User: The target is a bacterial SUI1 domain-containing protein.

Target sequence: MTKLTNGQGWAFVPELAPSAKRNQASPKPKIRSEKRSGKIVTVISGLHTYGTDRLNNIAKELKSLCASGGTVKNGVIEIQGDKTAQIREWFNKNL

Starting nanobody, numbered sequentially along the chain: QVQLQESGGGLVQAGGSLRLSCAASGNVDIIYIMGWYRQAPGKEREFVAAIYRAGGADYADSVKGRFTISRDNAKNTVYLQMNSLKPEDTAVYYCASGKGEYWGQGTQVTVSS

Predicted structure:
Amino acid sequence: MTKLTNGQGWAFVPELAPSAKRNQASPKPKIRSEKRSGKIVTVISGLHTYGTDRLNNIAKELKSLCASGGTVKNGVIEIQGDKTAQIREWFNKNL
Amino acid sequence: QVQLQESGGGLVQAGGSLRLSCAASGNVDIIYIMGWYRQAPGKEREFVAAIYRAGGADYADSVKGRFTISRDNAKNTVYLQMNSLKPEDTAVYYCASGKGEYWGQGTQVTVSS
């Protein structure tokens, strides 16, 4: 499970080896929908410690998963539509 | 359930190259991110590279420009091309799912000077 790094690559320690370092859990994303001008946007925040490259890779993955447009700005991923359940499941299984 | 099997490790001289493979079997459609990790003797396991199903890749700073991760979705196999190898790359290399839920048994890479 797991972790944080500067430059914000992968920030976890594998669960197979017991880690004495508590507090090594990966950041939990906050996933919510917002209504904007009559449209729904799914907002993924709480990943501010990830680097820009990793956030862009995750956003690309989520856009493909959801067959939706999206963007990354200010450390937040936005996906068009109400995709909270699908995105939450993806994070639970992959990050 | 998912099983991961690494191959391609061995002994190589500094400056040389190796290509590792990680074959995934079982319920592989649940895996969107695959990664490589390594553990040198007396050290903690560290991240090397990861690849996303949509084709993105992340690398540890220590291997950027030298290592390339790729995947063949038809074969459910992930590759790590390791070029310009250094003695400090000596480690057991493990393939894993992105959340660390499934791990291979590891393959030894030894780089001699």

All structures and binding effects discussed here are computed, not measured.

The first trial is G56S, in the binder's CDR2, where the glycine only grazes target N57 and K60. Is it likely to hurt the interaction?

Advisor: Yes, it is predicted to hurt, so the starting design stays as the reference. S56 rests against target N57, but the binder shifts and its A54 loses contact with target K60. Making room for even a small side chain may displace this loop.

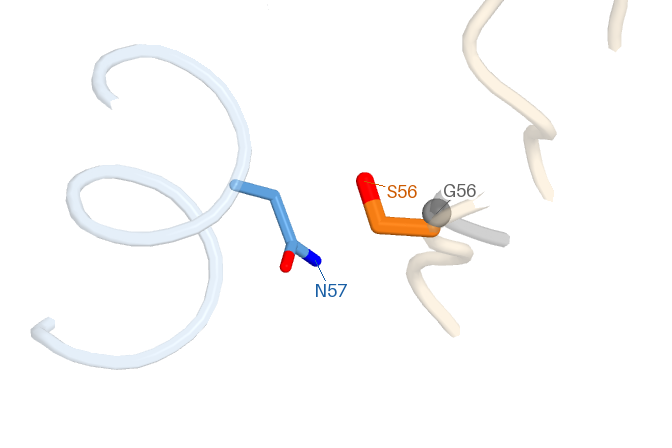
G56S beside target N57, with the old side chain in gray, the new one in orange and target residues in blue. Dashes in these pictures mark polar contacts in a single prediction; some don't hold up in repeat predictions, and the text doesn't count them.

User: Binder Y52 lies against target N57, I58 and E61, while G98 in CDR3 skims target W10, F12 and N94. Give me a call on Y52I with G98L: keep, cut, or indifferent?

Advisor: Cut; predicted binding is far worse. No reliable bound arrangement emerges. Losing the broad ring or crowding the glycine's position could each be responsible.

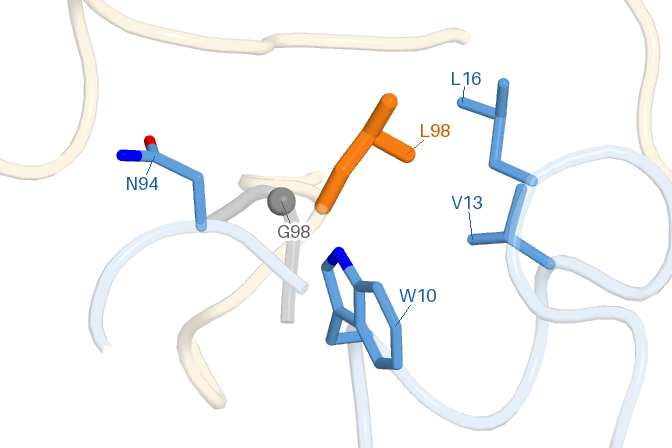
G98L with target W10, V13, L16 and N94.

User: In CDR1, I30 has only a glancing contact with target N94. Describe how the I30G variant binds compared with the reference.

Advisor: It is predicted to bind more tightly and becomes the reference. The G30 backbone hydrogen-bonds to target N94, probably because glycine's flexibility lets the loop settle closer.

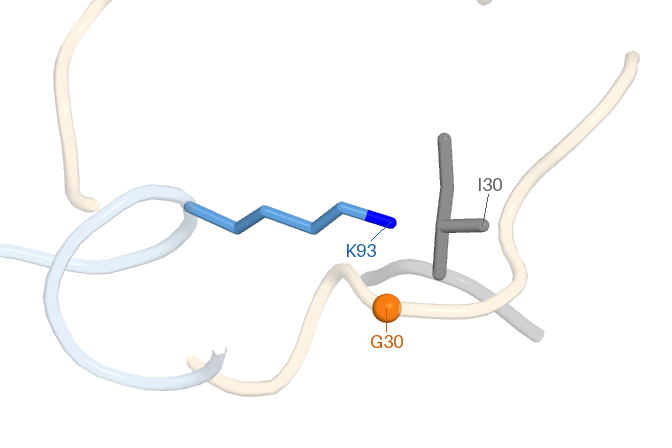
I30G near target K93.

User: Consider Y52F with A54T. Binder Y52 contacts target N57, I58 and E61; binder A54 touches target K60 and E61, with a backbone hydrogen bond to the latter. Does the pair raise, lower, or preserve binding?

Advisor: It lowers predicted binding. Both positions retain their contacts, while F52 adds target W10 and T54 adds a hydrogen bond to target E61. However, binder D58 loses its packing against target R54 and its hydrogen bond to N57, which may outweigh those gains.

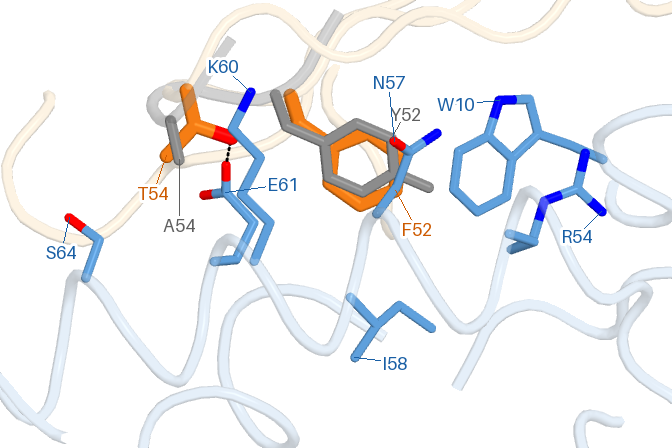
Y52F and A54T among target W10, N57, I58, K60 and E61.

User: Binder D58 holds target R54 and N57, on the helix where binder Y52 sits. Is Y52F with D58E likely to hurt the interaction?

Advisor: No, it is expected to stay about the same, and the reference stands. F52 additionally reaches target F12 and W90, and E58 adds a salt bridge to target R54. As the pose moves, binder A54 stops packing against target E61 and binder A57 loses its backbone hydrogen bond to target N57. Gains and losses plausibly cancel.

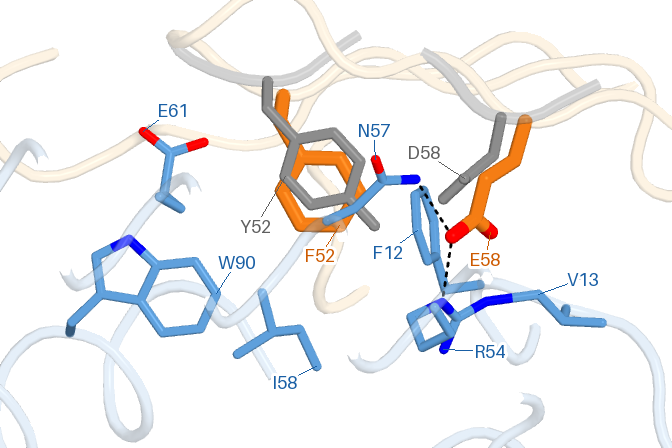
Y52F and D58E with target F12, R54, N57, E61 and W90.

User: G100 in CDR3 has no lasting target contact, unlike binder Y52 on its helix. Keep, cut, or indifferent on Y52F with G100L?

Advisor: Cut; modelled binding worsens. F52 adds target W90 and L100 meets target A11, but the binder shifts and its D58 again lets go of target R54 and N57. None of the three Y52F pairs helps, suggesting that the tyrosine hydroxyl is useful, though none isolates it.

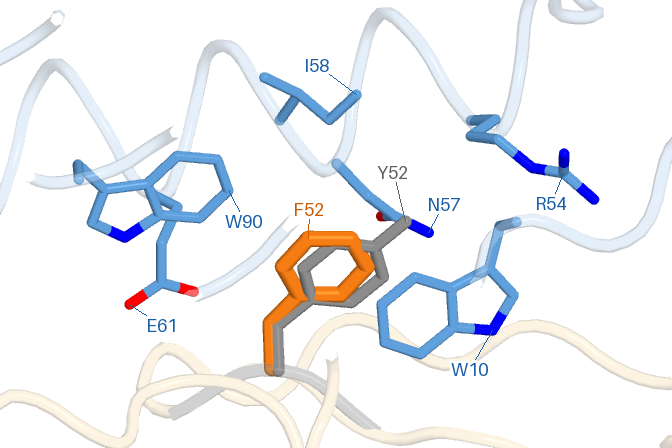
Y52F with target R54, N57, I58, E61 and W90.

User: Binder G30 bonds through its backbone to target N94, and binder G100 has no regular partner. How does G30I with G100P compare with the reference?

Advisor: It is predicted to bind more weakly. In the shifted pose, I30 loses that hydrogen bond and P100 merely brushes target K93. Undoing the helpful glycine at 30 probably contributes; the proline's own effect is unclear.

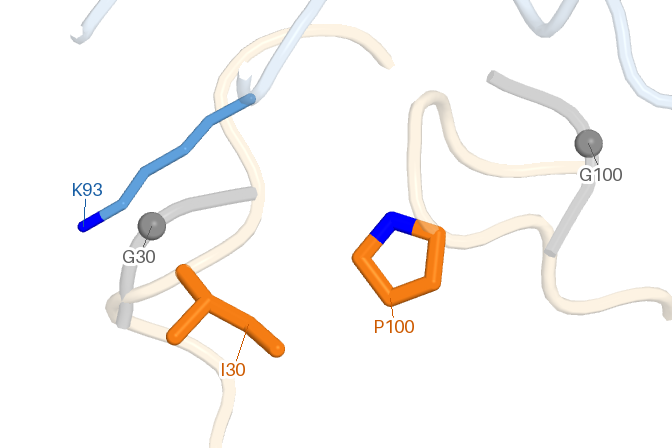
G100P and G30I near target K93, with the old binder laid onto the new pose.

User: Consider Y52I with G98N. The tyrosine covers target N57, I58 and E61, and the glycine lightly touches target W10, F12 and N94. Is binding raised, lowered, or preserved?

Advisor: Lowered sharply, by prediction, with no dependable pose to inspect. Y52I fares badly whether its partner at 98 is greasy or polar. That casts suspicion on losing the ring, although both trials also remove G98.

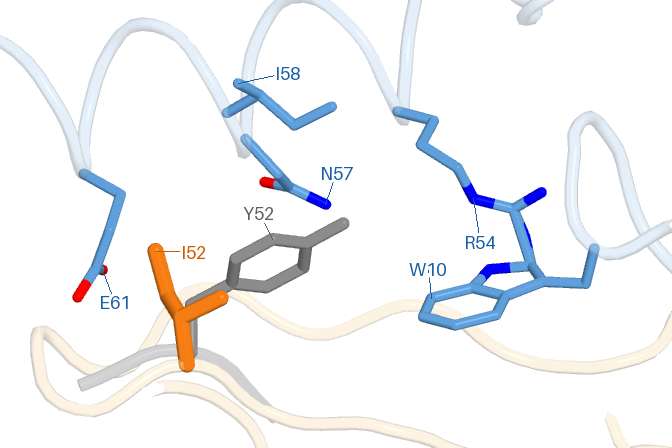
Y52I laid onto the earlier design's pose, beside target N57, I58 and E61.

User: I33 in CDR1 nestles against target W90, N94 and L95, with a backbone hydrogen bond to N94. Would I33V hurt?

Advisor: No, predicted binding is about level, so the reference keeps I33. The pose adjusts, and V33 retains the hydrogen bond and the contact with target W90. The extra packing from isoleucine's additional carbon appears dispensable.

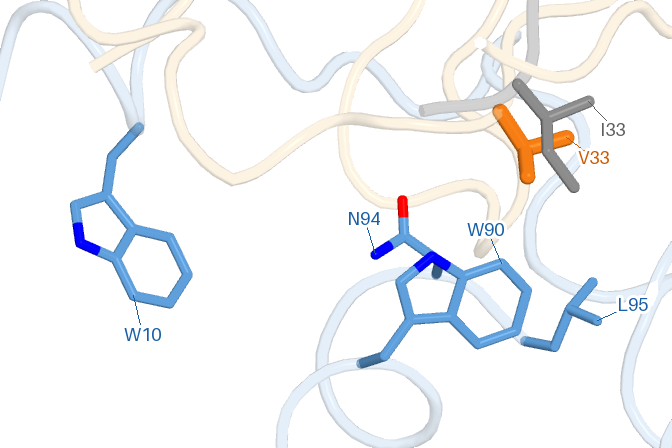
I33V with target W10, W90, N94 and L95.

User: Binder D58 leans on target R54 and hydrogen-bonds to N57, while binder G100 makes no consistent contact. What is your call on D58E with G100L?

Advisor: Keep; computed binding improves, and both edits enter the reference. E58 makes the same contacts as the aspartate, and L100 finds no stable partner, but a shift brings binder Y52 against target W90. The longer acid may allow that movement while holding on, though neither edit can be credited alone.

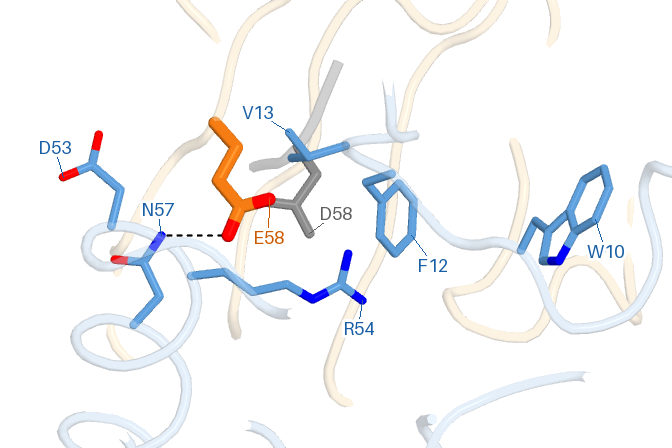
D58E beside target D53, R54 and N57.

User: Binder I33 still sits against target W90, N94 and L95. Describe how I33F binds relative to the reference.

Advisor: Far more weakly, according to the prediction. The binder moves, leaving F33 just skimming target N94 and L95, without the W90 contact or the backbone hydrogen bond. A site that accepts isoleucine or valine seems too tight for a phenyl ring.

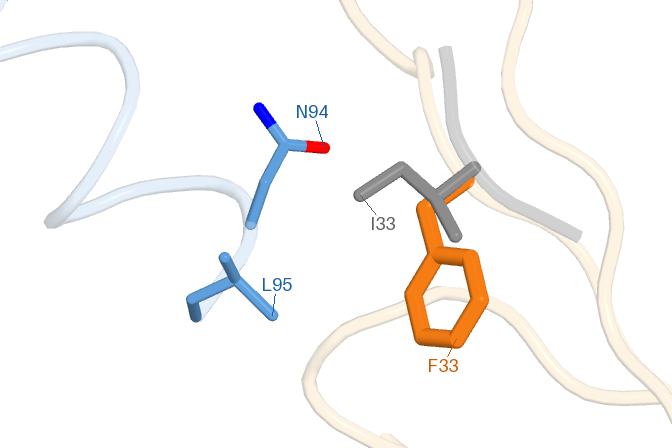
I33F near target N94 and L95, with the old binder laid onto the new pose.

User: Consider Y52E with L100D. Binder Y52 now spans target N57, I58, E61 and W90; binder L100 has no persistent contact. Do they raise, lower, or preserve binding?

Advisor: They lower predicted binding greatly, and no trustworthy pose results. Glutamate would replace a ring suited to target I58 and W90 with a negative charge near target E61. That is a plausible cause, but L100D may contribute.

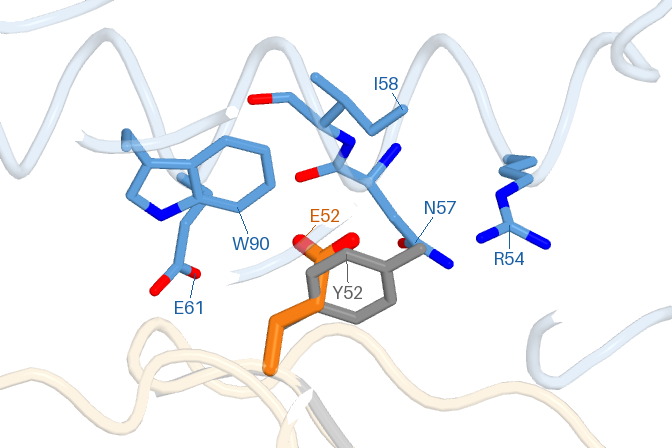
Y52E laid onto the earlier design's pose, among target I58, E61 and W90.

User: A50 in CDR2 has no firm target contact, while binder I33 touches target W90, N94 and L95. Is I33V with A50I likely to hurt?

Advisor: No, the pair is predicted to help and is carried into the reference. V33 keeps target W90 and N94, including the backbone bond, but gives up L95. With the pose shifted, I50 grazes target R54, and binder Y32 stops packing against target N94. Since I33V alone is neutral on an earlier reference, A50I or the combination probably matters, but the contacts do not readily explain the gain.

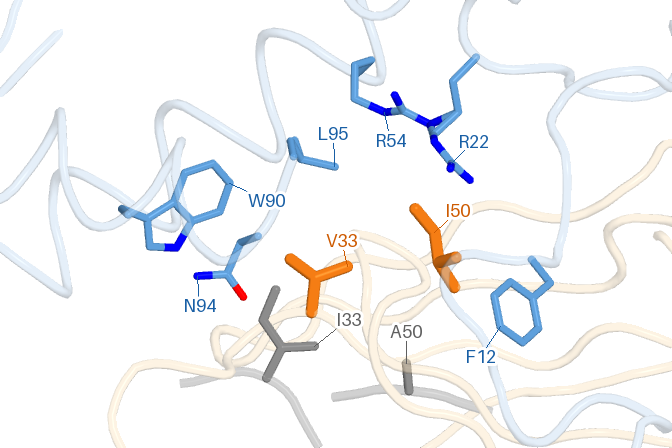
I33V and A50I with target R54, W90, N94 and L95.

User: Binder V33 contacts target W90 and N94. Binder E58 now has a salt bridge to target R54 and a hydrogen bond to N57. Keep, cut, or indifferent on V33I with E58D?

Advisor: Cut; expected binding falls steeply. The pose shifts, I33 regains target L95, and binder A57 bonds through its backbone to target N57. D58 retains the other contacts but lacks the salt bridge. Aspartate may be too short here, or isoleucine at 33 may fit poorly with I50 present.

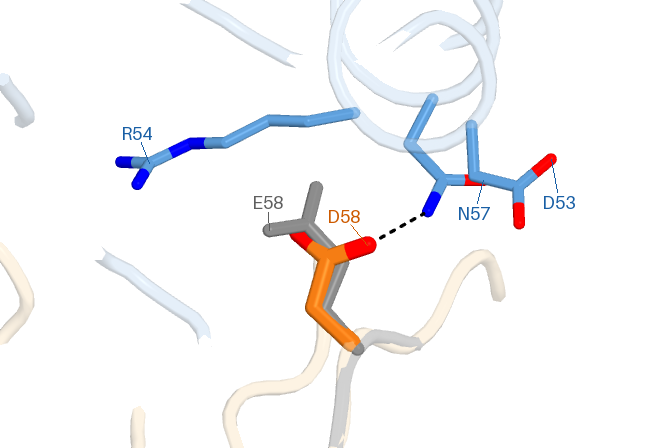
E58D beside target D53, R54 and N57, with the old binder laid onto the new pose.

User: Binder Y52 now hydrogen-bonds to target R54 as well as covering N57, I58, E61 and W90. How does Y52R bind compared with the reference?

Advisor: It is modelled to bind much more weakly, in a different pose. R52 hydrogen-bonds to target N94, but loses the ring's packing and sits near the positive charge of target R54. This single edit shows how sensitive the position is, probably through both shape and charge.

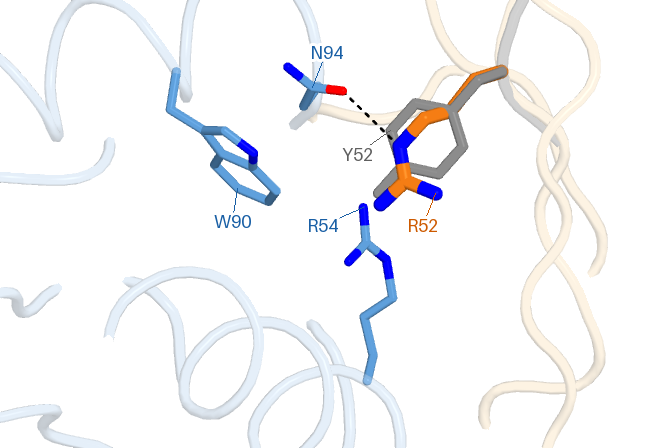
Y52R with target R54, W90 and N94, with the old binder laid onto the new pose.

User: Consider Y32G with Y52L. Binder Y32 rests on target L65 and W90 and bonds through its backbone to N94; binder Y52 has the contacts just described. Is binding raised, lowered, or preserved?

Advisor: The prediction is much lower. G32 keeps only the backbone bond, and L52 touches target W10, E61 and W90 but loses R54, N57 and I58. As the binder shifts, its V33 trades target W90 for W10, and its G30 and E58 lose their hydrogen bonds. New contacts from binder I50 and A57 apparently cannot make up for removing two aromatic rings.

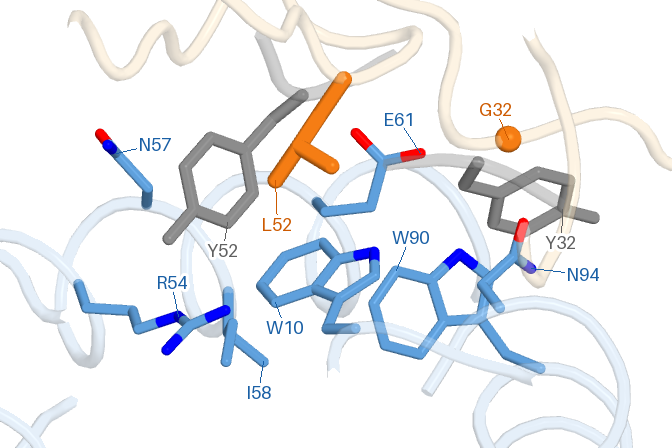
Y52L and Y32G among target W10, E61, W90 and N94.

User: Binder G30 has its backbone bond to target N94, and binder L100 still lacks a regular partner. Is G30I with L100G likely to hurt?

Advisor: Yes, it is predicted to hurt badly. The pose moves and the bond disappears, with I30 only brushing target K93 and N94, and G100 grazing target A20. This fits a preference for glycine at 30, though losing the leucine may add to the drop.

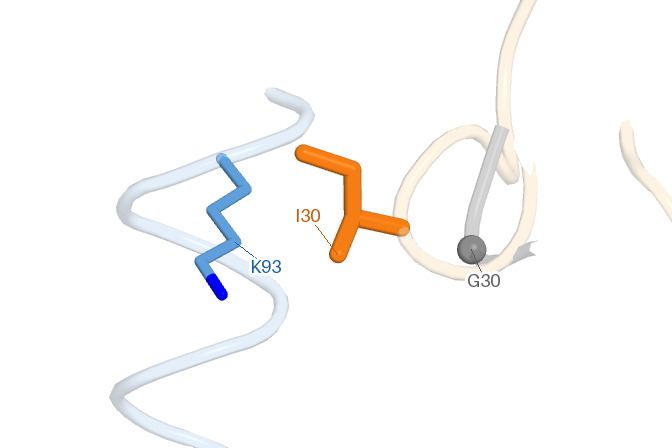
G30I beside target K93.

User: I31 in CDR1 lightly touches target K93 and N94, while binder E58 engages target R54 and N57. What is your call on I31H with E58Q?

Advisor: Cut; predicted binding worsens. H31 settles against target K93, and Q58 still touches target R54, but the salt bridge and the hydrogen bond to N57 are gone. The shift brings binder V33, Y37 and F47 onto target W10 and takes binder Y32 off target L65. Losing the negative charge is a likely factor, though it is not isolated.

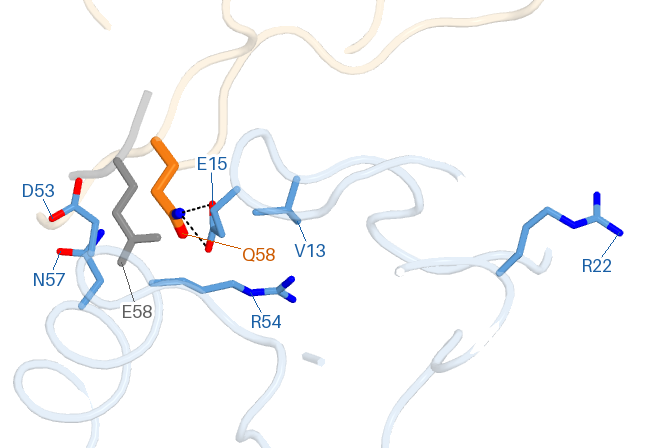
E58Q with target R22, D53, R54 and N57.

User: Which design is best overall?

Advisor: The one carrying I30G, I33V, A50I, D58E and G100L. It is predicted to bind far better than the start, with moderate confidence in its modelled interface.

Final sequence: QVQLQESGGGLVQAGGSLRLSCAASGNVDGIYVMGWYRQAPGKEREFVAIIYRAGGAEYADSVKGRFTISRDNAKNTVYLQMNSLKPEDTAVYYCASGKLEYWGQGTQVTVSS

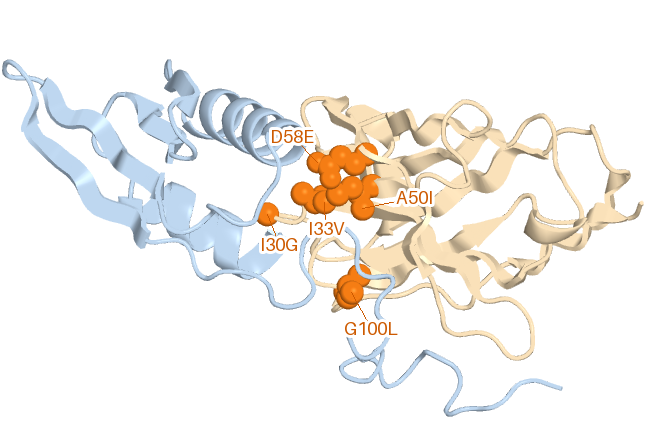
The final complex, with the target in pale blue, the binder in pale orange and side chains that differ from the start as orange spheres.

User: What does this target want from a binder?

Advisor: The predictions favor a grip on two helical stretches. Along target R54 to E61, they favor tyrosine at binder 52, which offers a hydrogen bond and a broad ring that also reaches target W90. Glutamate at binder 58 has the charge and length to pair with target R54, while the backbones of binder R53 and A54 hold target E61.

Around target W90 to N94, they favor glycine at binder 30, the existing tyrosine at 32, and a compact branched side chain at 33. All three bond through their backbones to target N94, and binder K99 lies along target N92 to L95. Hydrophobic residues at binder 50 and 100 accompany improvements, though their roles are unresolved.

The predictions disfavor a bulky ring at binder 33, serine in place of G56, and arginine at 52. Paired edits also argue against other nonaromatic residues at 52 and against shortening or neutralizing E58. New contacts are a poor guide by themselves, since several variants gain them while losing these anchors and are predicted to bind more weakly.